# Antibody variants against an Amycolatopsis protein

The target was a protein-tyrosine-phosphatase-like N-terminal domain-containing protein from Amycolatopsis.

Target sequence: MSTHPSPRERLEIRSVIQRLTVKFATAHSAGHIQDVVDESYRTFDDARIRDFVPLLTERRARRELAKANS

Starting antibody Fv, numbered sequentially along each chain: VH: QVQLQESGPGLVKPSETLSLTCTVSGGSVSSGLNSWIRQPPGKGLEWIGYILSGGLTNYNPSLKSRVTISVDTAKNQFSLNLNSVTAADTAVYYCARKGIIYNPSTNDLELDHVWGQGTPVTVSS VL: DIVMTQSPLSLPVTPGEPASMSCRSSQSLLRSNGINLLDWYLQKPGQSPQLLIYLADELASGVSDRFSGSGSGTNFTLKISRVEAEDVGVYYCMQFTGGRMTFGPGTKVDIK

Predicted structure:
Amino acid sequence: MSTHPSPRERLEIRSVIQRLTVKFATAHSAGHIQDVVDESYRTFDDARIRDFVPLLTERRARRELAKANS
Amino acid sequence: QVQLQESGPGLVKPSETLSLTCTVSGGSVSSGLNSWIRQPPGKGLEWIGYILSGGLTNYNPSLKSRVTISVDTAKNQFSLNLNSVTAADTAVYYCARKGIIYNPSTNDLELDHVWGQGTPVTVSS
Amino acid sequence: DIVMTQSPLSLPVTPGEPASMSCRSSQSLLRSNGINLLDWYLQKPGQSPQLLIYLADELASGVSDRFSGSGSGTNFTLKISRVEAEDVGVYYCMQFTGGRMTFGPGTKVDIK
Repeated sequence: MSTHPSPRERLEIRSVIQRLTVKFATAHSAGHIQDVVDESYRTFDDARIRDFVPLLTERRARRELAKANS
Repeated sequence: QVQLQESGPGLVKPSETLSLTCTVSGGSVSSGLNSWIRQPPGKGLEWIGYILSGGLTNYNPSLKSRVTISVDTAKNQFSLNLNSVTAADTAVYYCARKGIIYNPSTNDLELDHVWGQGTPVTVSS
Repeated sequence: DIVMTQSPLSLPVTPGEPASMSCRSSQSLLRSNGINLLDWYLQKPGQSPQLLIYLADELASGVSDRFSGSGSGTNFTLKISRVEAEDVGVYYCMQFTGGRMTFGPGTKVDIK
């Protein structure tokens, strides 16, 4: 039994990028926000249970983006 | 709003099979992580197992030889069978669903973990 | 198997005062990417458990911001900034690493 990113999961990650771009537009470039989300997403490549990957990705990326404001 | 309701017999004889059903409303049984948890009288919570949207099951190793969790998508239900019960299986049985919800007020994903009311089961001759 | 412990097992509290309780795991709950797979639940008398905190420090929807979670790895804390009468019940931590759920034994919170 294999767990691979689905088209729906990838769409959800695009939505994470869009939401974080809105939240961090004044602190970070859109390209940097996308890079942080993409890197955060890759940390879950080996996850077997993928149902929560969009939530976990958003939380990790938000934490990383928030560090630059301190 | 997702709601869960357990149903099944409250009394089961030793050596028989305990069968419980959880009916999901306000959401699809095919999404999220749908689990069974039990609580013996006066004691803590014990995870029994879960079934994922793709049908993958995972069971507590201490119960695995006796447990089956299944889903019925047509009835929007998931079920527990626990074979060969003894008095030690007397407990309140909960179904629960762990999922992601979108919160438009925060423009953020959030975790939701909804529990049924629980159904008491007594194993007695 | 991961063993979860909680202390204290019984916590008498005074309304209006802060309260604190801890949860420890026998193995790290921290993913290599910095996320802790630890949730907190409250079971009020006669009720089903309800989620309070997820991922160690995230407040669940509809839960008072008097509750906060902290910690990482093997040691986690739940705090109540000002105890209210409706906070009475048993508090459970729960880990979800490796696809298994393990609850701690609970901390029973009662009014003194």

All structures and outcomes below were computed rather than measured, so they are plausible but untested.

## Heavy CDR3 and its neighbours

Changing heavy Asp108 to Arg was predicted to strengthen binding. The aspartate had formed salt bridges with target Lys23, Arg59 and Arg62, but lay near target Glu58, a like charge. The arginine gave up those bridges and packed against target Arg62 despite their shared charge. Backbone hydrogen bonds to target Lys23 disappeared, while light Asp57 gained a salt bridge with target Arg59 and light Tyr54 met target Leu55. This rearrangement may have outweighed the losses. The variant became the parent, the basis for further changes.

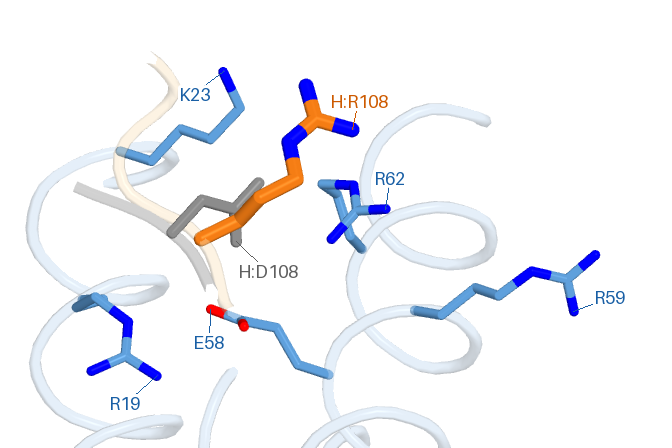
Heavy Asp108 (gray) to Arg (orange), with target Lys23, Glu58, Arg59 and Arg62 in blue. Here and below, any dashes link polar atoms that lie close in one sampled model; the text counts only contacts that most of the models share.

Combining heavy Tyr102 to Ser, heavy Leu109 to Glu and light Asn33 to Trp was predicted to weaken binding greatly. In the parent, these residues had rested on target Arg19, on Pro54 and Leu55, and on Phe44, respectively. The variant could not be placed reliably on the target, so its contacts were unknown.

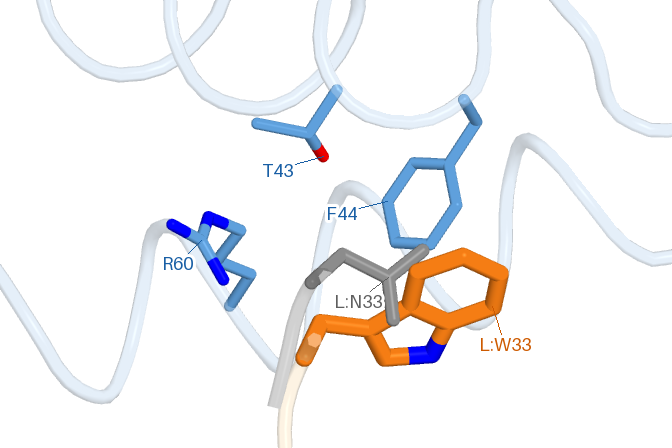
Light Asn33 to Trp, with target Thr43, Phe44 and Arg60.

With heavy Leu109 to Tyr, light Gly34 to Asp and light Asp57 to Leu, predicted binding was much weaker. The tyrosine kept the leucine's contacts and also reached target Glu12 and Val16. Light Asp34 paired with target Arg60 but approached the like-charged Glu64, and light Leu57 lost the salt bridges to target Arg59 and Arg63. These electrostatic costs may have dominated, though no change was isolated.

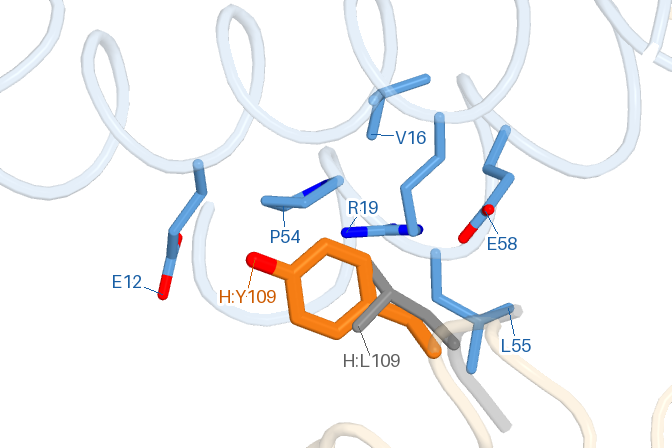
Heavy Leu109 to Tyr, with target Glu12, Val16, Pro54 and Leu55.

Heavy Leu109 to Asn, alone, sharply weakened predicted binding. The backbone hydrogen bond to target Glu58 survived, but the packing on target Pro54 and Leu55 vanished, and heavy Tyr102 and Leu111 also lost contacts. A small polar amide was probably a poor cover for this nonpolar patch.

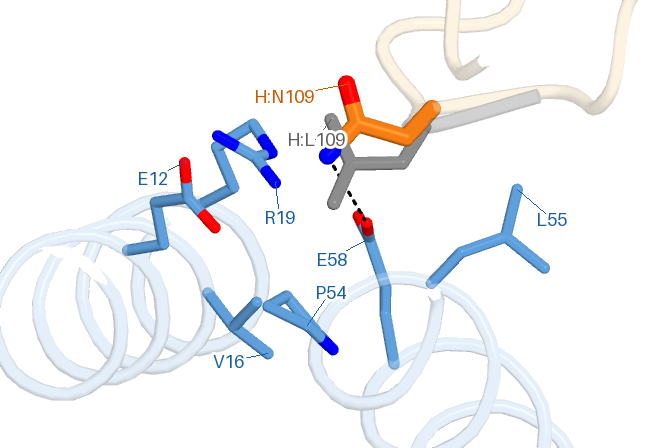
Heavy Leu109 to Asn, with target Pro54, Leu55 and Glu58.

Together, heavy Leu109 to Lys, light Asn33 to Asp and light Ile35 to Leu were predicted to weaken binding severely. No dependable structure of the complex emerged. Two charges had been introduced where the parent touched target Pro54, Leu55 and Phe44, a plausible cost, and the branching of light residue 35 had changed beside target Phe44 and Leu56.

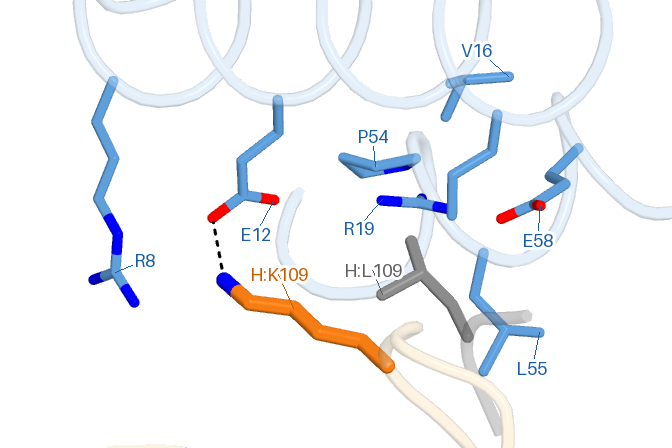
Heavy Leu109 to Lys, with target Val16, Pro54, Leu55 and Glu58.

A variant with heavy Ser31 to Arg, heavy Leu109 to Tyr and light Gly98 to Thr was predicted to bind more strongly. Heavy Arg31 packed against target Arg8, despite the like charge, where serine had made no lasting contact. The tyrosine again spanned target Glu12, Val16, Pro54 and Leu55, while light residue 98 had no stable contact before or after. The ring's wider coverage may have helped, but the credit could not be divided. The result also suggested that the light changes had caused the earlier tyrosine variant's loss. All three changes entered the parent.

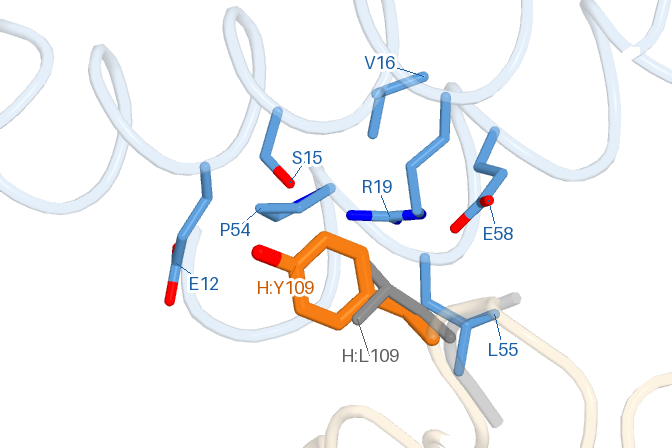
Heavy Leu109 to Tyr, with target Glu12, Val16, Pro54, Leu55 and Glu58.

## Around target Phe52 and Ile49

Weaker binding was predicted for heavy Leu33 to Thr. The leucine in CDR1 had packed on target Phe52, whereas threonine only grazed that ring and target Ile49. The shorter, more polar side chain apparently left this hydrophobic loop surface less well covered.

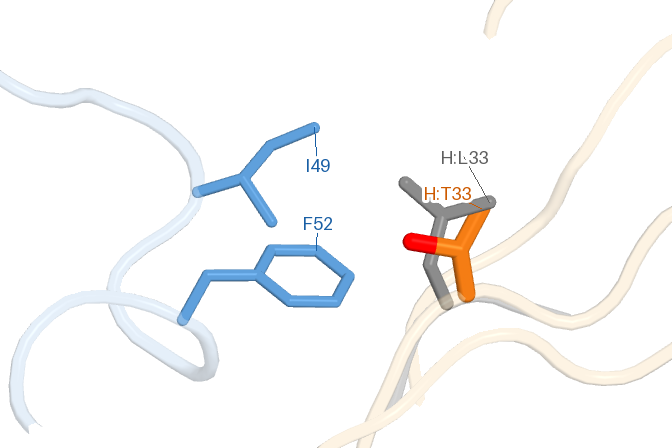
Heavy Leu33 to Thr, with target Ile49 and Phe52.

Light Leu37 to Trp strengthened predicted binding. This CDR1 leucine had made no consistent contact with the target, but tryptophan reached both target Phe52 and Leu56. Its large ring system probably filled a vacant space beside these nonpolar residues. The change was kept in the parent.

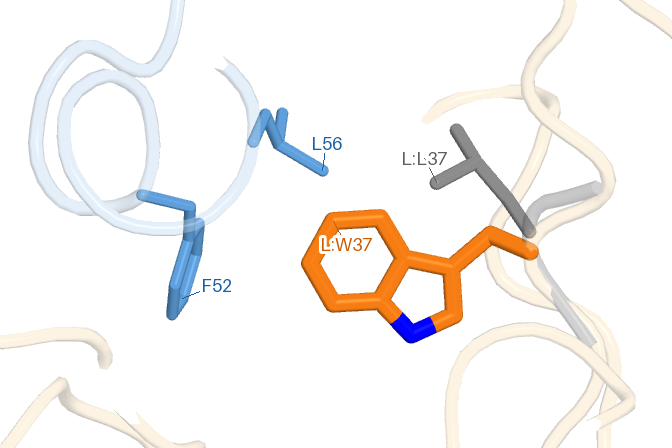
Light Leu37 to Trp, with target Phe52 and Leu56.

Heavy Arg31 to Lys, Leu33 to Trp and Lys98 to Tyr together brought a large predicted weakening. The variant's position on the target was uncertain. Heavy Leu33 and Lys98 had both already touched target Phe52, so two bulkier rings may have crowded it. Unlike light Trp37, they replaced existing contacts.

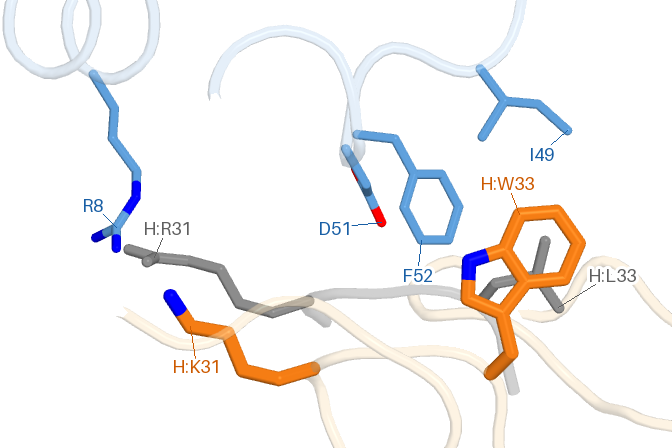
Heavy Leu33 to Trp and Arg31 to Lys, with target Arg8, Ile49, Asp51 and Phe52.

Changing heavy Tyr50 to Lys in CDR2 was predicted to weaken binding. Both side chains merely brushed target Ile49, so the contacts did not explain the difference.

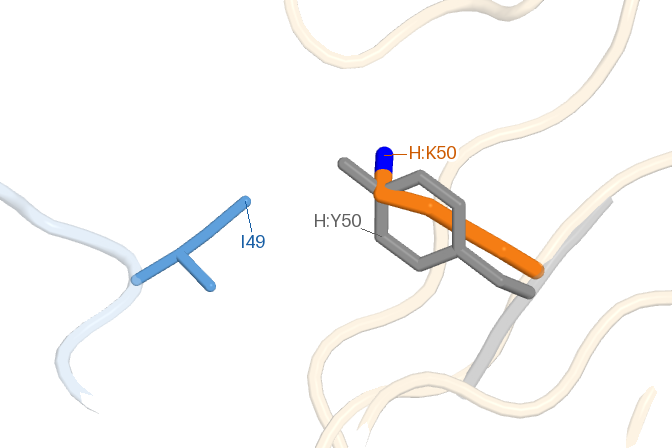
Heavy Tyr50 to Lys, with target Ile49.

## The light framework and the surrounding loops

Predicted binding fell steeply with heavy Tyr50 to Thr, light Ile35 to Val and light Tyr54 to Ser. Heavy Thr50 lost the faint contact with target Ile49. Light Val35 held target Leu56 but no longer reached Phe44, and light Ser54, in the framework, lost target Leu55. Neighbouring light Leu55 also shed contacts with target Leu56 and Arg59. Shrinking three side chains at once probably loosened the fit.

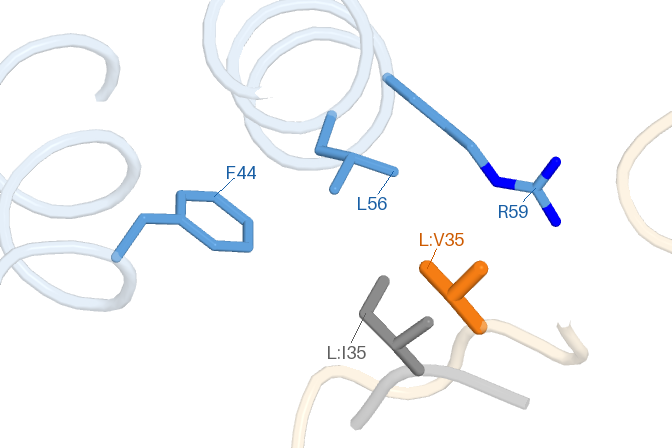
Light Ile35 to Val, with target Phe44, Leu56 and Arg59.

The combination of heavy Leu33 to Arg, heavy Asn107 to Ser and light Asp57 to Thr was expected to bind far more weakly. It gave no trustworthy binding geometry. The changes put a charge where leucine had met target Phe52, shortened a residue that had rested on target Arg19, and removed the acid that had paired with target Arg59 and Arg63. Any of these could have mattered.

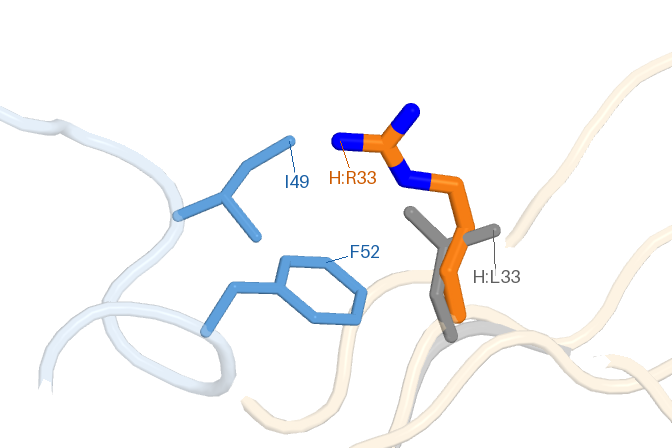
Heavy Leu33 to Arg, overlaid on the parent's pose, with target Ile49 and Phe52.

For heavy Arg31 to Leu, Gly32 to Leu and Arg108 to Ala, the prediction was much weaker binding. Packing on target Arg8 and Arg62 was lost, as was the glycine's backbone hydrogen bond to target Asp51. The two leucines only skimmed target Asp51, and the alanine hardly reached target Glu58. Removing two like-charge pairings apparently did not compensate.

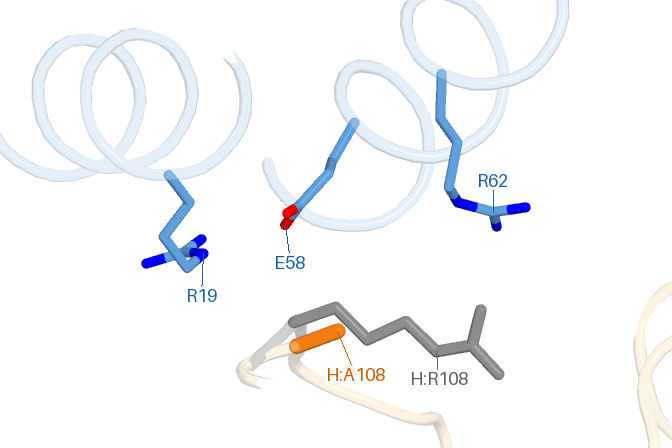
Heavy Arg108 to Ala, with target Arg19, Glu58 and Arg62.

Heavy Arg31 to Glu, Lys98 to Phe and Tyr109 to Asn were jointly predicted to weaken binding greatly. Glutamate might in principle have paired with target Arg8, but the complex could not be modelled with confidence. Asparagine at heavy 109 had already been costly alone, and another ring at heavy 98 may have crowded target Phe52.

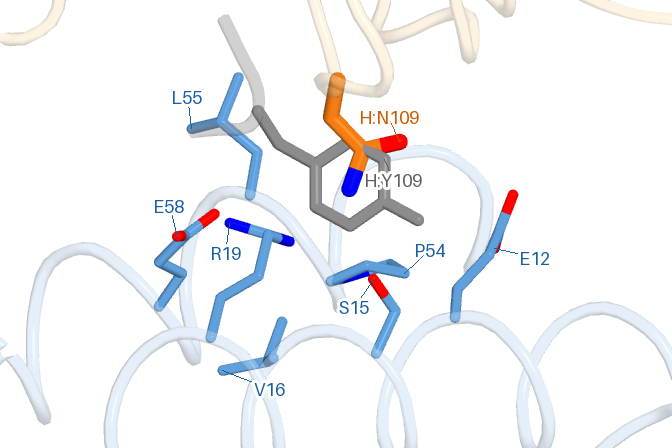
Heavy Tyr109 to Asn, overlaid on the parent's pose, with target Glu12, Val16, Pro54 and Leu55.

On its own, light Tyr54 to Lys caused a steep drop in predicted binding. The tyrosine had packed against target Leu55, and without it the modelled placement became unreliable. Together with the earlier serine variant, this suggested that the framework position needed its broad, uncharged ring.

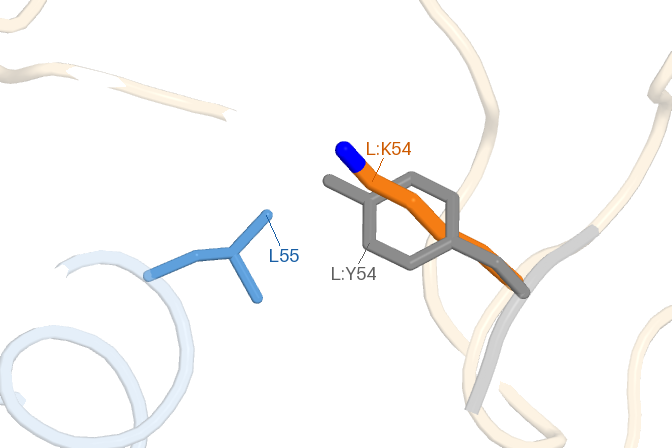
Light Tyr54 to Lys, overlaid on the parent's pose, with target Leu55.

Heavy Arg108 to Lys left predicted binding essentially unchanged. Lysine also packed against target Arg62, which suggested that a long side chain mattered more than arginine's particular tip. The parent kept its arginine.

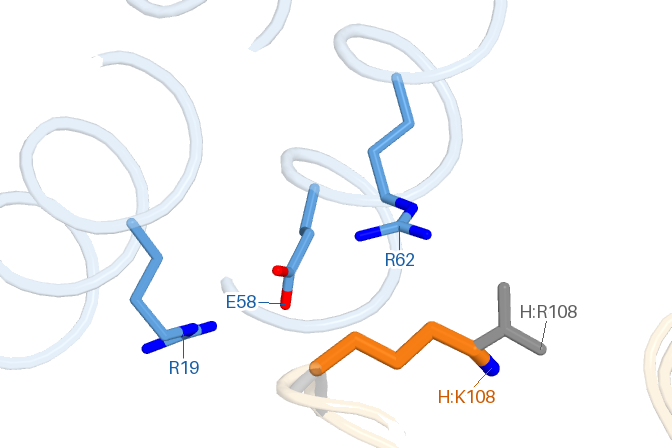
Heavy Arg108 to Lys, with target Arg19, Glu58 and Arg62.

## The whole interface

The best design carried heavy Arg31, Arg108 and Tyr109 with light Trp37 and Thr98. It was predicted to bind far more strongly than the starting antibody, with a confidently modelled interface.

Final sequence: VH: QVQLQESGPGLVKPSETLSLTCTVSGGSVSRGLNSWIRQPPGKGLEWIGYILSGGLTNYNPSLKSRVTISVDTAKNQFSLNLNSVTAADTAVYYCARKGIIYNPSTNRYELDHVWGQGTPVTVSS VL: DIVMTQSPLSLPVTPGEPASMSCRSSQSLLRSNGINWLDWYLQKPGQSPQLLIYLADELASGVSDRFSGSGSGTNFTLKISRVEAEDVGVYYCMQFTTGRMTFGPGTKVDIK

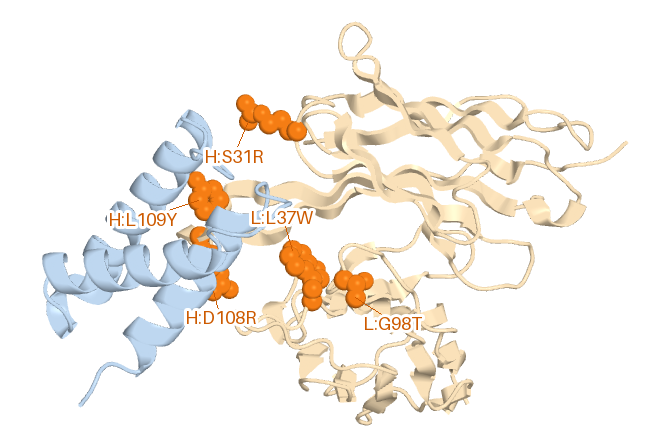
The final complex, with the target in pale blue, the antibody in pale orange and the changed side chains as orange spheres.

The predictions favored broad hydrophobic coverage of target Phe44, Phe52, Pro54, Leu55 and Leu56. Aromatic rings suited heavy 109, light 37 and light 54, and leucine suited heavy 33. Heavy Lys98, Ile100 and Leu111 and light Ile35 completed that packing.

Around this core, the favored design used light Asp57 and Glu58 to pair with target Arg59 and Arg63, and heavy Gly32 to hydrogen-bond with target Asp51. Heavy 108 did well with a long basic side chain against target Arg62, so charge matching alone was a poor guide.

The predictions disfavored small polar or charged replacements in the core, and lysine at heavy 50. On the weaker evidence of combined changes, they also argued against removing light Asp57 or adding rings at heavy 33 and 98, where target Phe52 was already covered.